# Minibinder interface with a bacterial DUF5655 protein

The target is a bacterial protein containing DUF5655, a domain of unknown function, and the sequence used here may cover just one domain of it. The binding site spans several β-strands and their neighbouring loops. The binder is a 65-residue helical miniprotein that meets this site with helices 1 and 2.

Target sequence: MADVKAETDKMIANLETATGKPFVEWLTLARSSGLDKHKAVVDWLKVEQGLTHGYANLVAHKTFGSDAGSNADDDLMKAMFAGPKSAMKPVYDRIAAILADLDGVEFAPKKGYVSFRRSKQFGLAQPSTRDRLDLGLVLKGVAPDGRLEAAGSFNAMVSHRVRLASADEVDAHVAAWLRQAWEAA

Starting binder: HITPEQMALIKAIYKAIEDIFNDIAFNGKLSEKESEELRSAFNKIAREYDRLVRQYDRQLERENQ

Structure prediction before any mutation:
Amino acid sequence: MADVKAETDKMIANLETATGKPFVEWLTLARSSGLDKHKAVVDWLKVEQGLTHGYANLVAHKTFGSDAGSNADDDLMKAMFAGPKSAMKPVYDRIAAILADLDGVEFAPKKGYVSFRRSKQFGLAQPSTRDRLDLGLVLKGVAPDGRLEAAGSFNAMVSHRVRLASADEVDAHVAAWLRQAWEAA
Amino acid sequence: HITPEQMALIKAIYKAIEDIFNDIAFNGKLSEKESEELRSAFNKIAREYDRLVRQYDRQLERENQ
């Protein structure tokens, strides 16, 4: 949790140093573009302002954050893993690390779960109890196999569920299932 | 023929539908029958969305020949 915010602040500082322009001026510039979509602002910053993808993405993300979009996501994540469910954060972090290596994955925090999207939702993670994180996956036509269970009553939007109690259980099989769901999305 | 703008709109609509259906699935207190009905309804929408995405991808492939 704190590491993500610290890395964001460091990246902001690096942008300011690299460009000689205060971050608030980048936000003002991005807002002056008249563009109202994240991708459009990213592309504009890269093409018209010469920013790298990482810096453009940071500026675009923060440009919309005062409307509580990114702040709401942080609050949802904080609430989701608050109290006893904090024990499931390392499980989620391991899943997120695996997905970070895949192209085009959008993390969409909601009340009580995170949706994983490419062109469409291919999975979701819910810290269901203090002792269990449920990973839902869209794997059409795949038979249940060990820990890869049919979703049953868990969530009609996914085909399978993997019950995870610890970060160690997020292993190569889970990584392969995540990649498989992502490939189909 | 699907324009890039139309495809972006289709994707935005589909994301909104996913959010609504996830909310119903997690918070709706559905019976087993209602849950199967939700799955069936969503599968129909998902199938049509997949068809439109494939149509758009084929269109782009032809344009890049």

On the target, the strands contribute E106, K110, Y113, S115, R117, L124 and Q126. The loops contribute R118 to Q121 and F154 to M157.

All structures and binding effects described here are computed predictions, not measurements. Each round makes one or more substitutions in the working design, meaning the best binder so far, and is compared with it.

## Along the two helices

Round 1 tests Y14K+D23L, both in helix 1. With these in place, the binder is predicted to fall far behind the working design, and the pair is dropped. Binder Y14 originally rests against target K120, while binder D23 only grazes target Y113. The variant cannot be placed reliably on the target, so its contacts are unknown. A lysine beside K120 could be repelled, but the effects of the two substitutions cannot be separated.

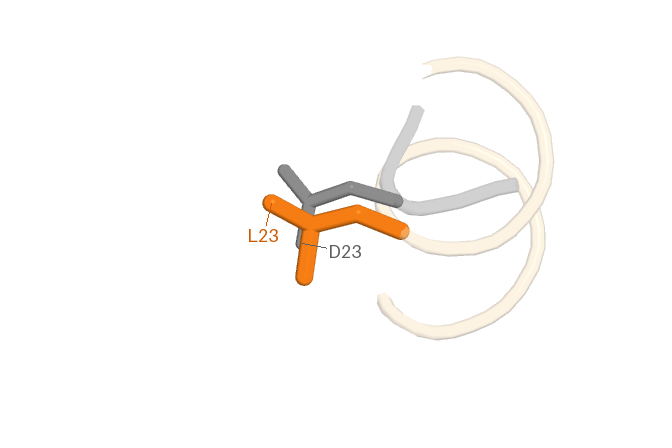
D23L with the variant overlaid on the earlier design's pose, in the close-up colours of gray for the old side chain, orange for the new and blue for target residues, none of which is near enough to draw here. The close-ups each come from a single predicted structure, whose polar contacts are dashed; the text counts only contacts that most of the models share.

In round 2, the binder with A46Q is a stronger predicted hit than the working design. The alanine, in helix 2, makes no lasting contact with the target, whereas glutamine forms a hydrogen bond to target K140. A longer, polar side chain probably helps by reaching a lysine that a methyl group cannot. A46Q is carried forward.

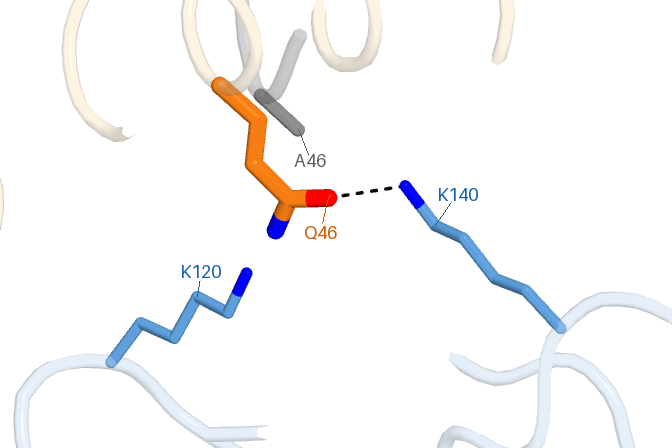
A46Q with target K120 and K140.

## The N155–A156 loop and outlying positions

Round 3 concerns A25H, in helix 1, and predicted binding worsens. Binder A25 sits against target N155. Histidine keeps that contact, extends to target A156 and hydrogen-bonds to its backbone. New hydrogen bonds also link binder N22 to target N155 and binder D23 to target Y113. These added contacts do not explain the decline, and the working design keeps its alanine.

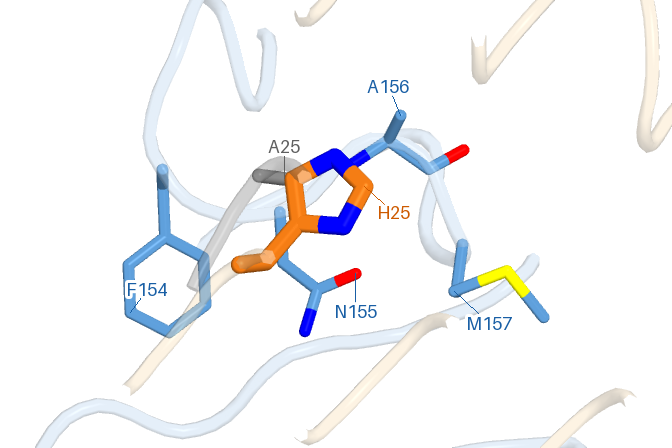
A25H with target F154, N155, A156 and M157.

In round 4, E48Q leaves predicted binding essentially unchanged. Neither glutamate nor glutamine at this helix 2 position stays in touch with the target, which probably explains why removing the charge matters so little. Elsewhere, binder D19 settles against target K110, with no evident benefit. The substitution is not adopted here.

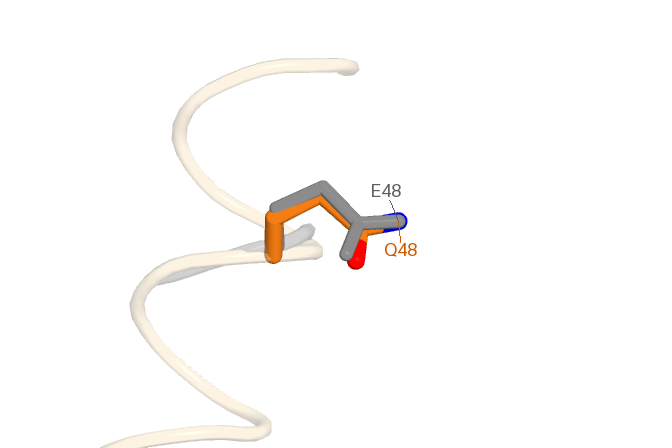
E48Q, with no target residue close enough to be drawn.

Round 5 tries A25W, which is predicted to reduce affinity sharply. The small alanine fits against target N155, but the tryptophan variant has no dependable binding pose. The large indole ring may be more than the space beside this loop can hold. The working design is unchanged.

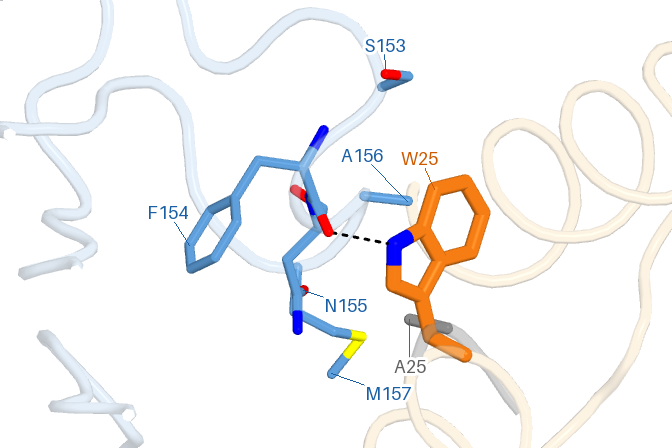
A25W with the target stretch from S153 to M157.

Round 6 combines K15G+R39I+E48Q, and the resulting binder is expected to outbind the working design. In helix 1, binder K15 forms a salt bridge with target E106 and lies against target R117. Glycine gives up the bridge and only brushes R117. In helix 2, isoleucine at 39 keeps the arginine's contact with target A156 but loses the hydrogen bond to its backbone. Binder Q48 remains clear of the target. Binder K11 gains a hydrogen bond to the backbone of target R118, and binder D19 again leans on target K110.

Removing two positive charges may suit a site rich in lysine and arginine, and isoleucine is a natural partner for alanine. E48Q was neutral alone, which points toward the other two substitutions without singling out either. All three are carried forward.

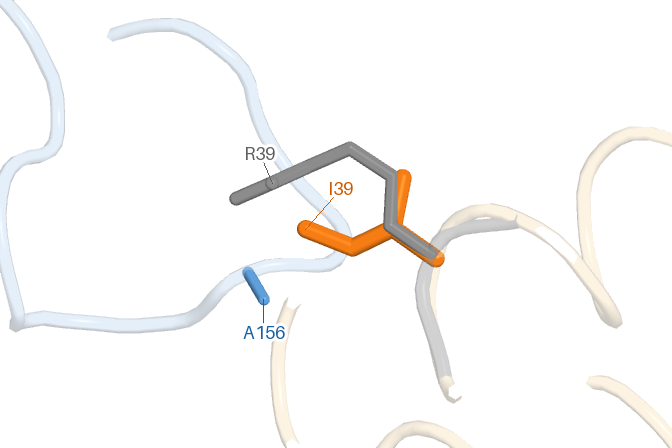
R39I with target A156, the old binder overlaid on the new pose.

In round 7, the binder with Y14F+A25H is a stronger predicted hit than the working design. Phenylalanine lies against target K120 as tyrosine did, so the hydroxyl appears dispensable. Histidine extends the alanine's contact with target N155 to include A156. Binder N22 gains a backbone hydrogen bond with N155 and leaves target M157, which binder I39 now touches. Binder Q46 loses its hydrogen bond to target K140.

A25H alone was unfavourable in round 3, so either Y14F outweighs it or the histidine fits better after the round 6 substitutions. This comparison cannot tell which. Both substitutions join the working design.

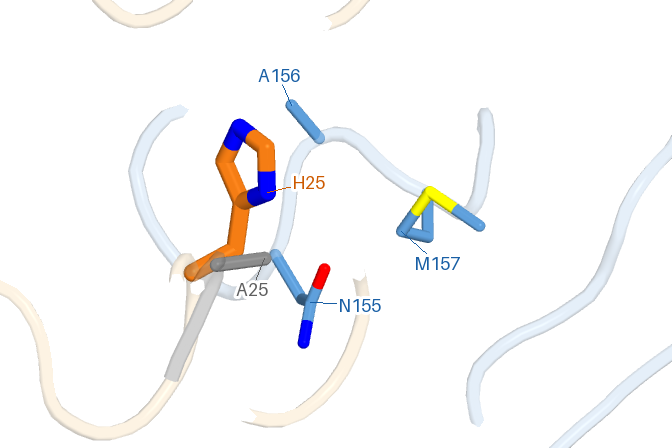
A25H with target N155, A156 and M157.

## The strand face and adjoining loops

Round 8 brings together F26H+I39R+Q46D, and predicted binding worsens greatly. Binder F26, in helix 1, nestles among target Y113, L124, Q126, F154 and N155. Histidine retains Y113 and Q126, and hydrogen-bonds to the latter, but loses L124, F154 and N155. Arginine at 39 recovers its hydrogen bond to the backbone of target A156 while giving up M157. Binder Q46, by now resting on target K120, becomes an aspartate that forms salt bridges with K120 and K140. Binder Y49 also comes to touch K120, and binder N22 loses its hydrogen bonds with target Y113 and N155.

The new polar interactions apparently cannot make up for the lost hydrophobic packing. F26H is a plausible main cause, though it is not tested alone. None of the three is kept.

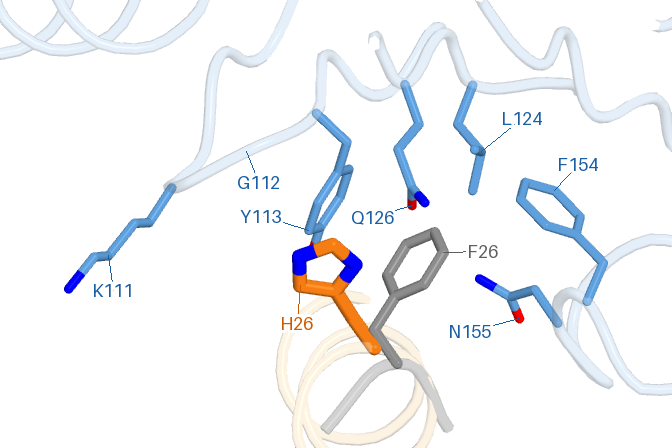
F26H with target residues including Y113, L124, Q126, F154 and N155.

In round 9, E18L+F21V greatly reduces predicted binding. Both positions are in helix 1. Binder E18 forms a salt bridge with target R117, lies along K120 and Q121, and hydrogen-bonds to the Q121 backbone. Binder F21 covers target M157. No trustworthy pose emerges for the variant. Leucine cannot supply the glutamate's polar interactions, and valine may be too short to reach the methionine, so either could be responsible. The pair is discarded.

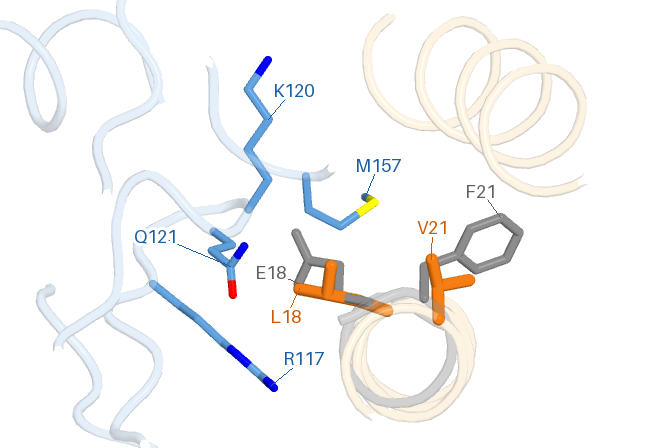
E18L+F21V with target R117, K120, Q121 and M157.

Round 10 tests H25V, which is modelled as an affinity-reducing change. Binder H25 touches target N155 and A156, whereas valine shifts to A156 and M157. Binder N22 loses its hydrogen bond to target Y113 and its backbone hydrogen bond with N155. In this version of the binder, histidine may help hold the neighbouring polar contacts in register better than a short, branched side chain does. H25 stays.

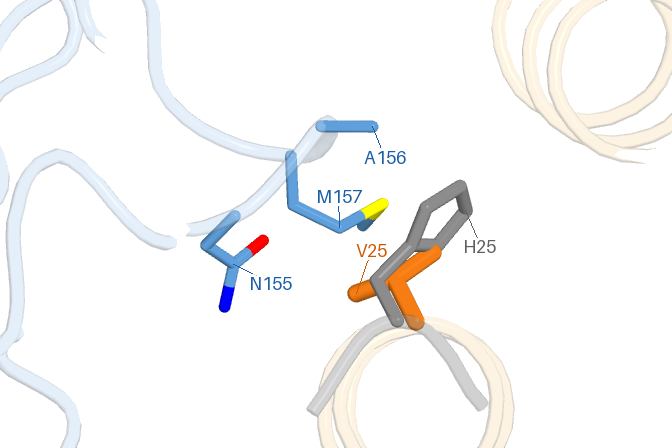
H25V with target N155, A156 and M157.

## Helix 1 beside K120 and Y113

With F14L in place in round 11, the binder is predicted to match the working design. Leucine takes over the phenylalanine's contact with target K120, although binder E18 no longer lies against that lysine. An aromatic ring therefore seems unnecessary, and an aliphatic side chain can probably cover the lysine's hydrocarbon stem about as well. With no clear gain, F14 is retained.

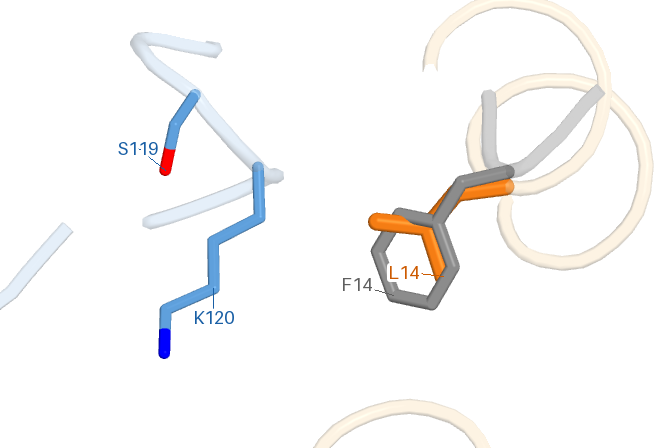
F14L with target S119 and K120, the old binder overlaid on the new pose.

In round 12, the binder with D23E is a comparable predicted hit to the working design. Binder D23 hydrogen-bonds to target Y113, while the longer glutamate keeps the negative charge but only skims the tyrosine. This suggests that the hydrogen bond adds little. D23 remains.

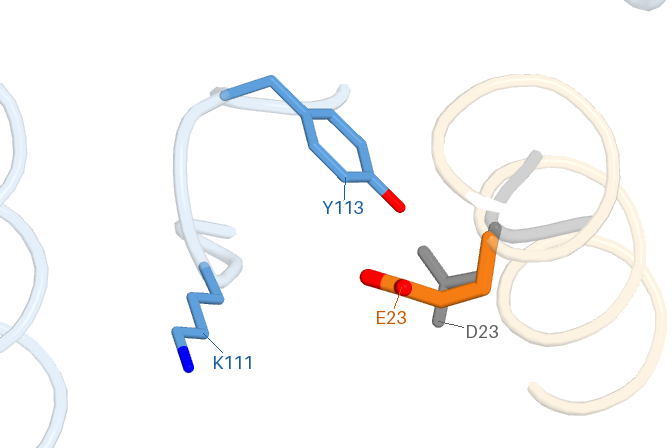
D23E with target K111 and Y113.

Round 13 examines N22H, and predicted binding falls steeply. Binder N22 lies against target Y113, hydrogen-bonds to Y113 and Q121, and makes a backbone hydrogen bond with N155. Histidine still bonds to Y113 and N155 and adds contact with M157, but the Q121 bond disappears. One helical turn away, binder F26 also loses contact with target Y113, L124 and Q126. The bulkier ring probably keeps the phenylalanine from seating on the strands, so the cost spreads beyond the substituted position. N22 is kept.

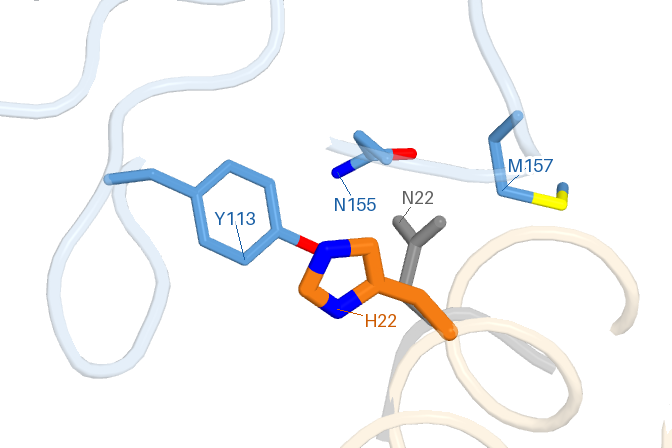
N22H with target Y113, N155 and M157, the old binder overlaid on the new pose.

## Hydrophobic and charged parts of the interface

In round 14, F21K+F26E+I39E severely weakens predicted binding. In the working design, binder F21 and I39 both touch target M157, with I39 also meeting A156. Binder F26 occupies the patch around target Y113, L124 and F154. The variant yields no credible bound arrangement. Charged groups are costly to bury against largely nonpolar surfaces, which likely explains the result, although the share of each substitution is unknown. All three are dropped.

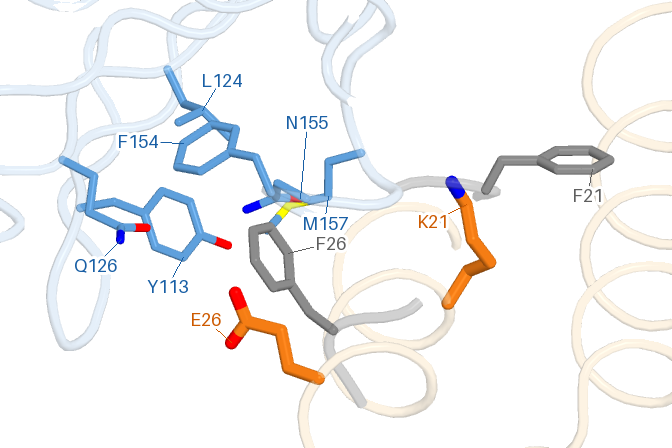
F26E and F21K with target Y113, L124, Q126, F154, N155 and M157.

Round 15 tries F14M+D19L+Y49L, which is computed to lower affinity drastically. Beforehand, binder F14 rests on target K120, and binder D19 forms salt bridges with target K110 and R117. Binder Y49, in helix 2, lies against target S119 and hydrogen-bonds to its backbone. The variant's placement is too uncertain to assign contacts. Since position 14 tolerates leucine, the loss of the aspartate's charge or of the tyrosine is the likelier cause, but neither is isolated. The working design stands.

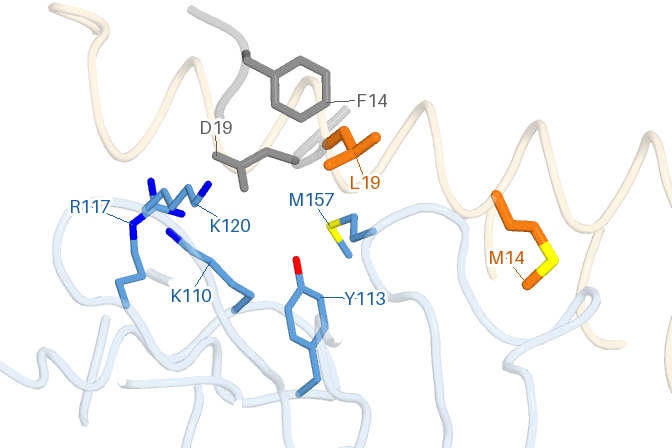
D19L and F14M with target K110, Y113, R117, K120 and M157.

With N27D in place in round 16, the binder is predicted to outbind the working design. Neither asparagine nor aspartate at this helix 1 position holds a contact with the target, so direct interactions do not account for the gain. Longer-range attraction to the positively charged site is one possibility. N27D is carried forward.

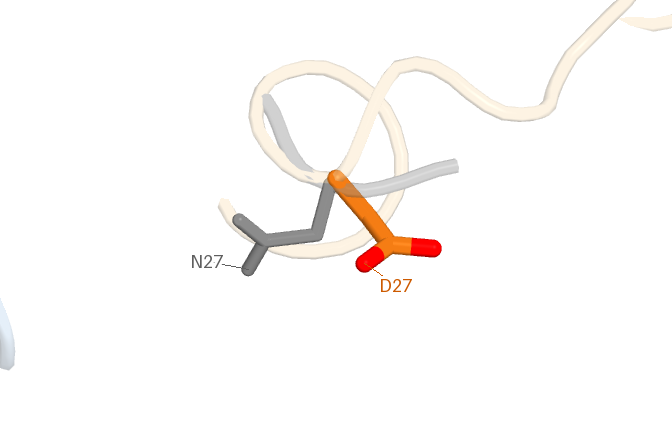
N27D, with no target residue close enough to be drawn.

## The resulting complex

The best design overall is the one from round 16, which differs from the start by Y14F+K15G+A25H+N27D+R39I+A46Q+E48Q. It is predicted to bind far better than the starting binder, and its interface is modelled with confidence.

Final binder: HITPEQMALIKAIFGAIEDIFNDIHFDGKLSEKESEELISAFNKIQRQYDRLVRQYDRQLERENQ

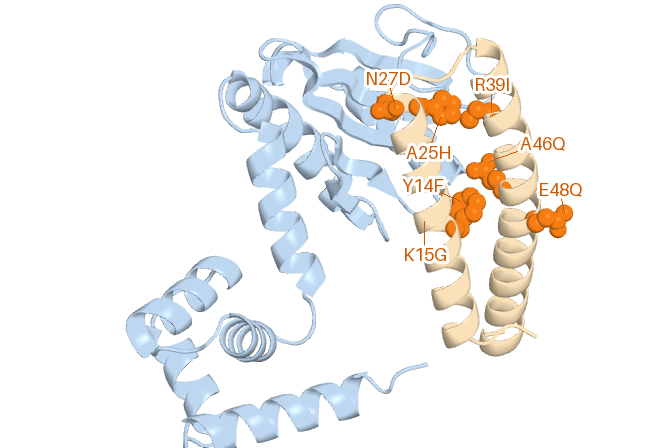
The whole final complex, with the target in pale blue, the binder in pale orange and the side chains that differ from the start as orange spheres.

## What the target wants from a binder

The predictions favor a hydrophobic centre, with binder F26 on the patch around target Y113, L124 and F154, and binder F21, I39 and F42 around target M157. Next to it, position 22 favors a compact asparagine that bonds to target Y113 and Q121. Acidic side chains suit the basic flank: binder E18 and D19 pair with target R117, D19 also with K110, and D50 with K120. Binder K11 and Y49 hydrogen-bond to the backbone of the same loop that carries K120. Much of this support comes from combined substitutions, and F42, D50 and K11 are never varied.

The margins allow more choice. Position 14 accepts phenylalanine or leucine, and position 23 either acidic residue. Glutamine is favored over alanine at 46, and aspartate over asparagine at 27. Histidine at 25 is preferred to valine in the later design, but its value appears to depend on the rest of the binder.

The predictions argue against tryptophan at 25, histidine at 22, polar or charged replacements in the hydrophobic centre, and combinations that swap E18 or D19 for leucine. Extra hydrogen bonds and salt bridges do not by themselves improve predicted binding, particularly when they come at the expense of the packing around binder F26.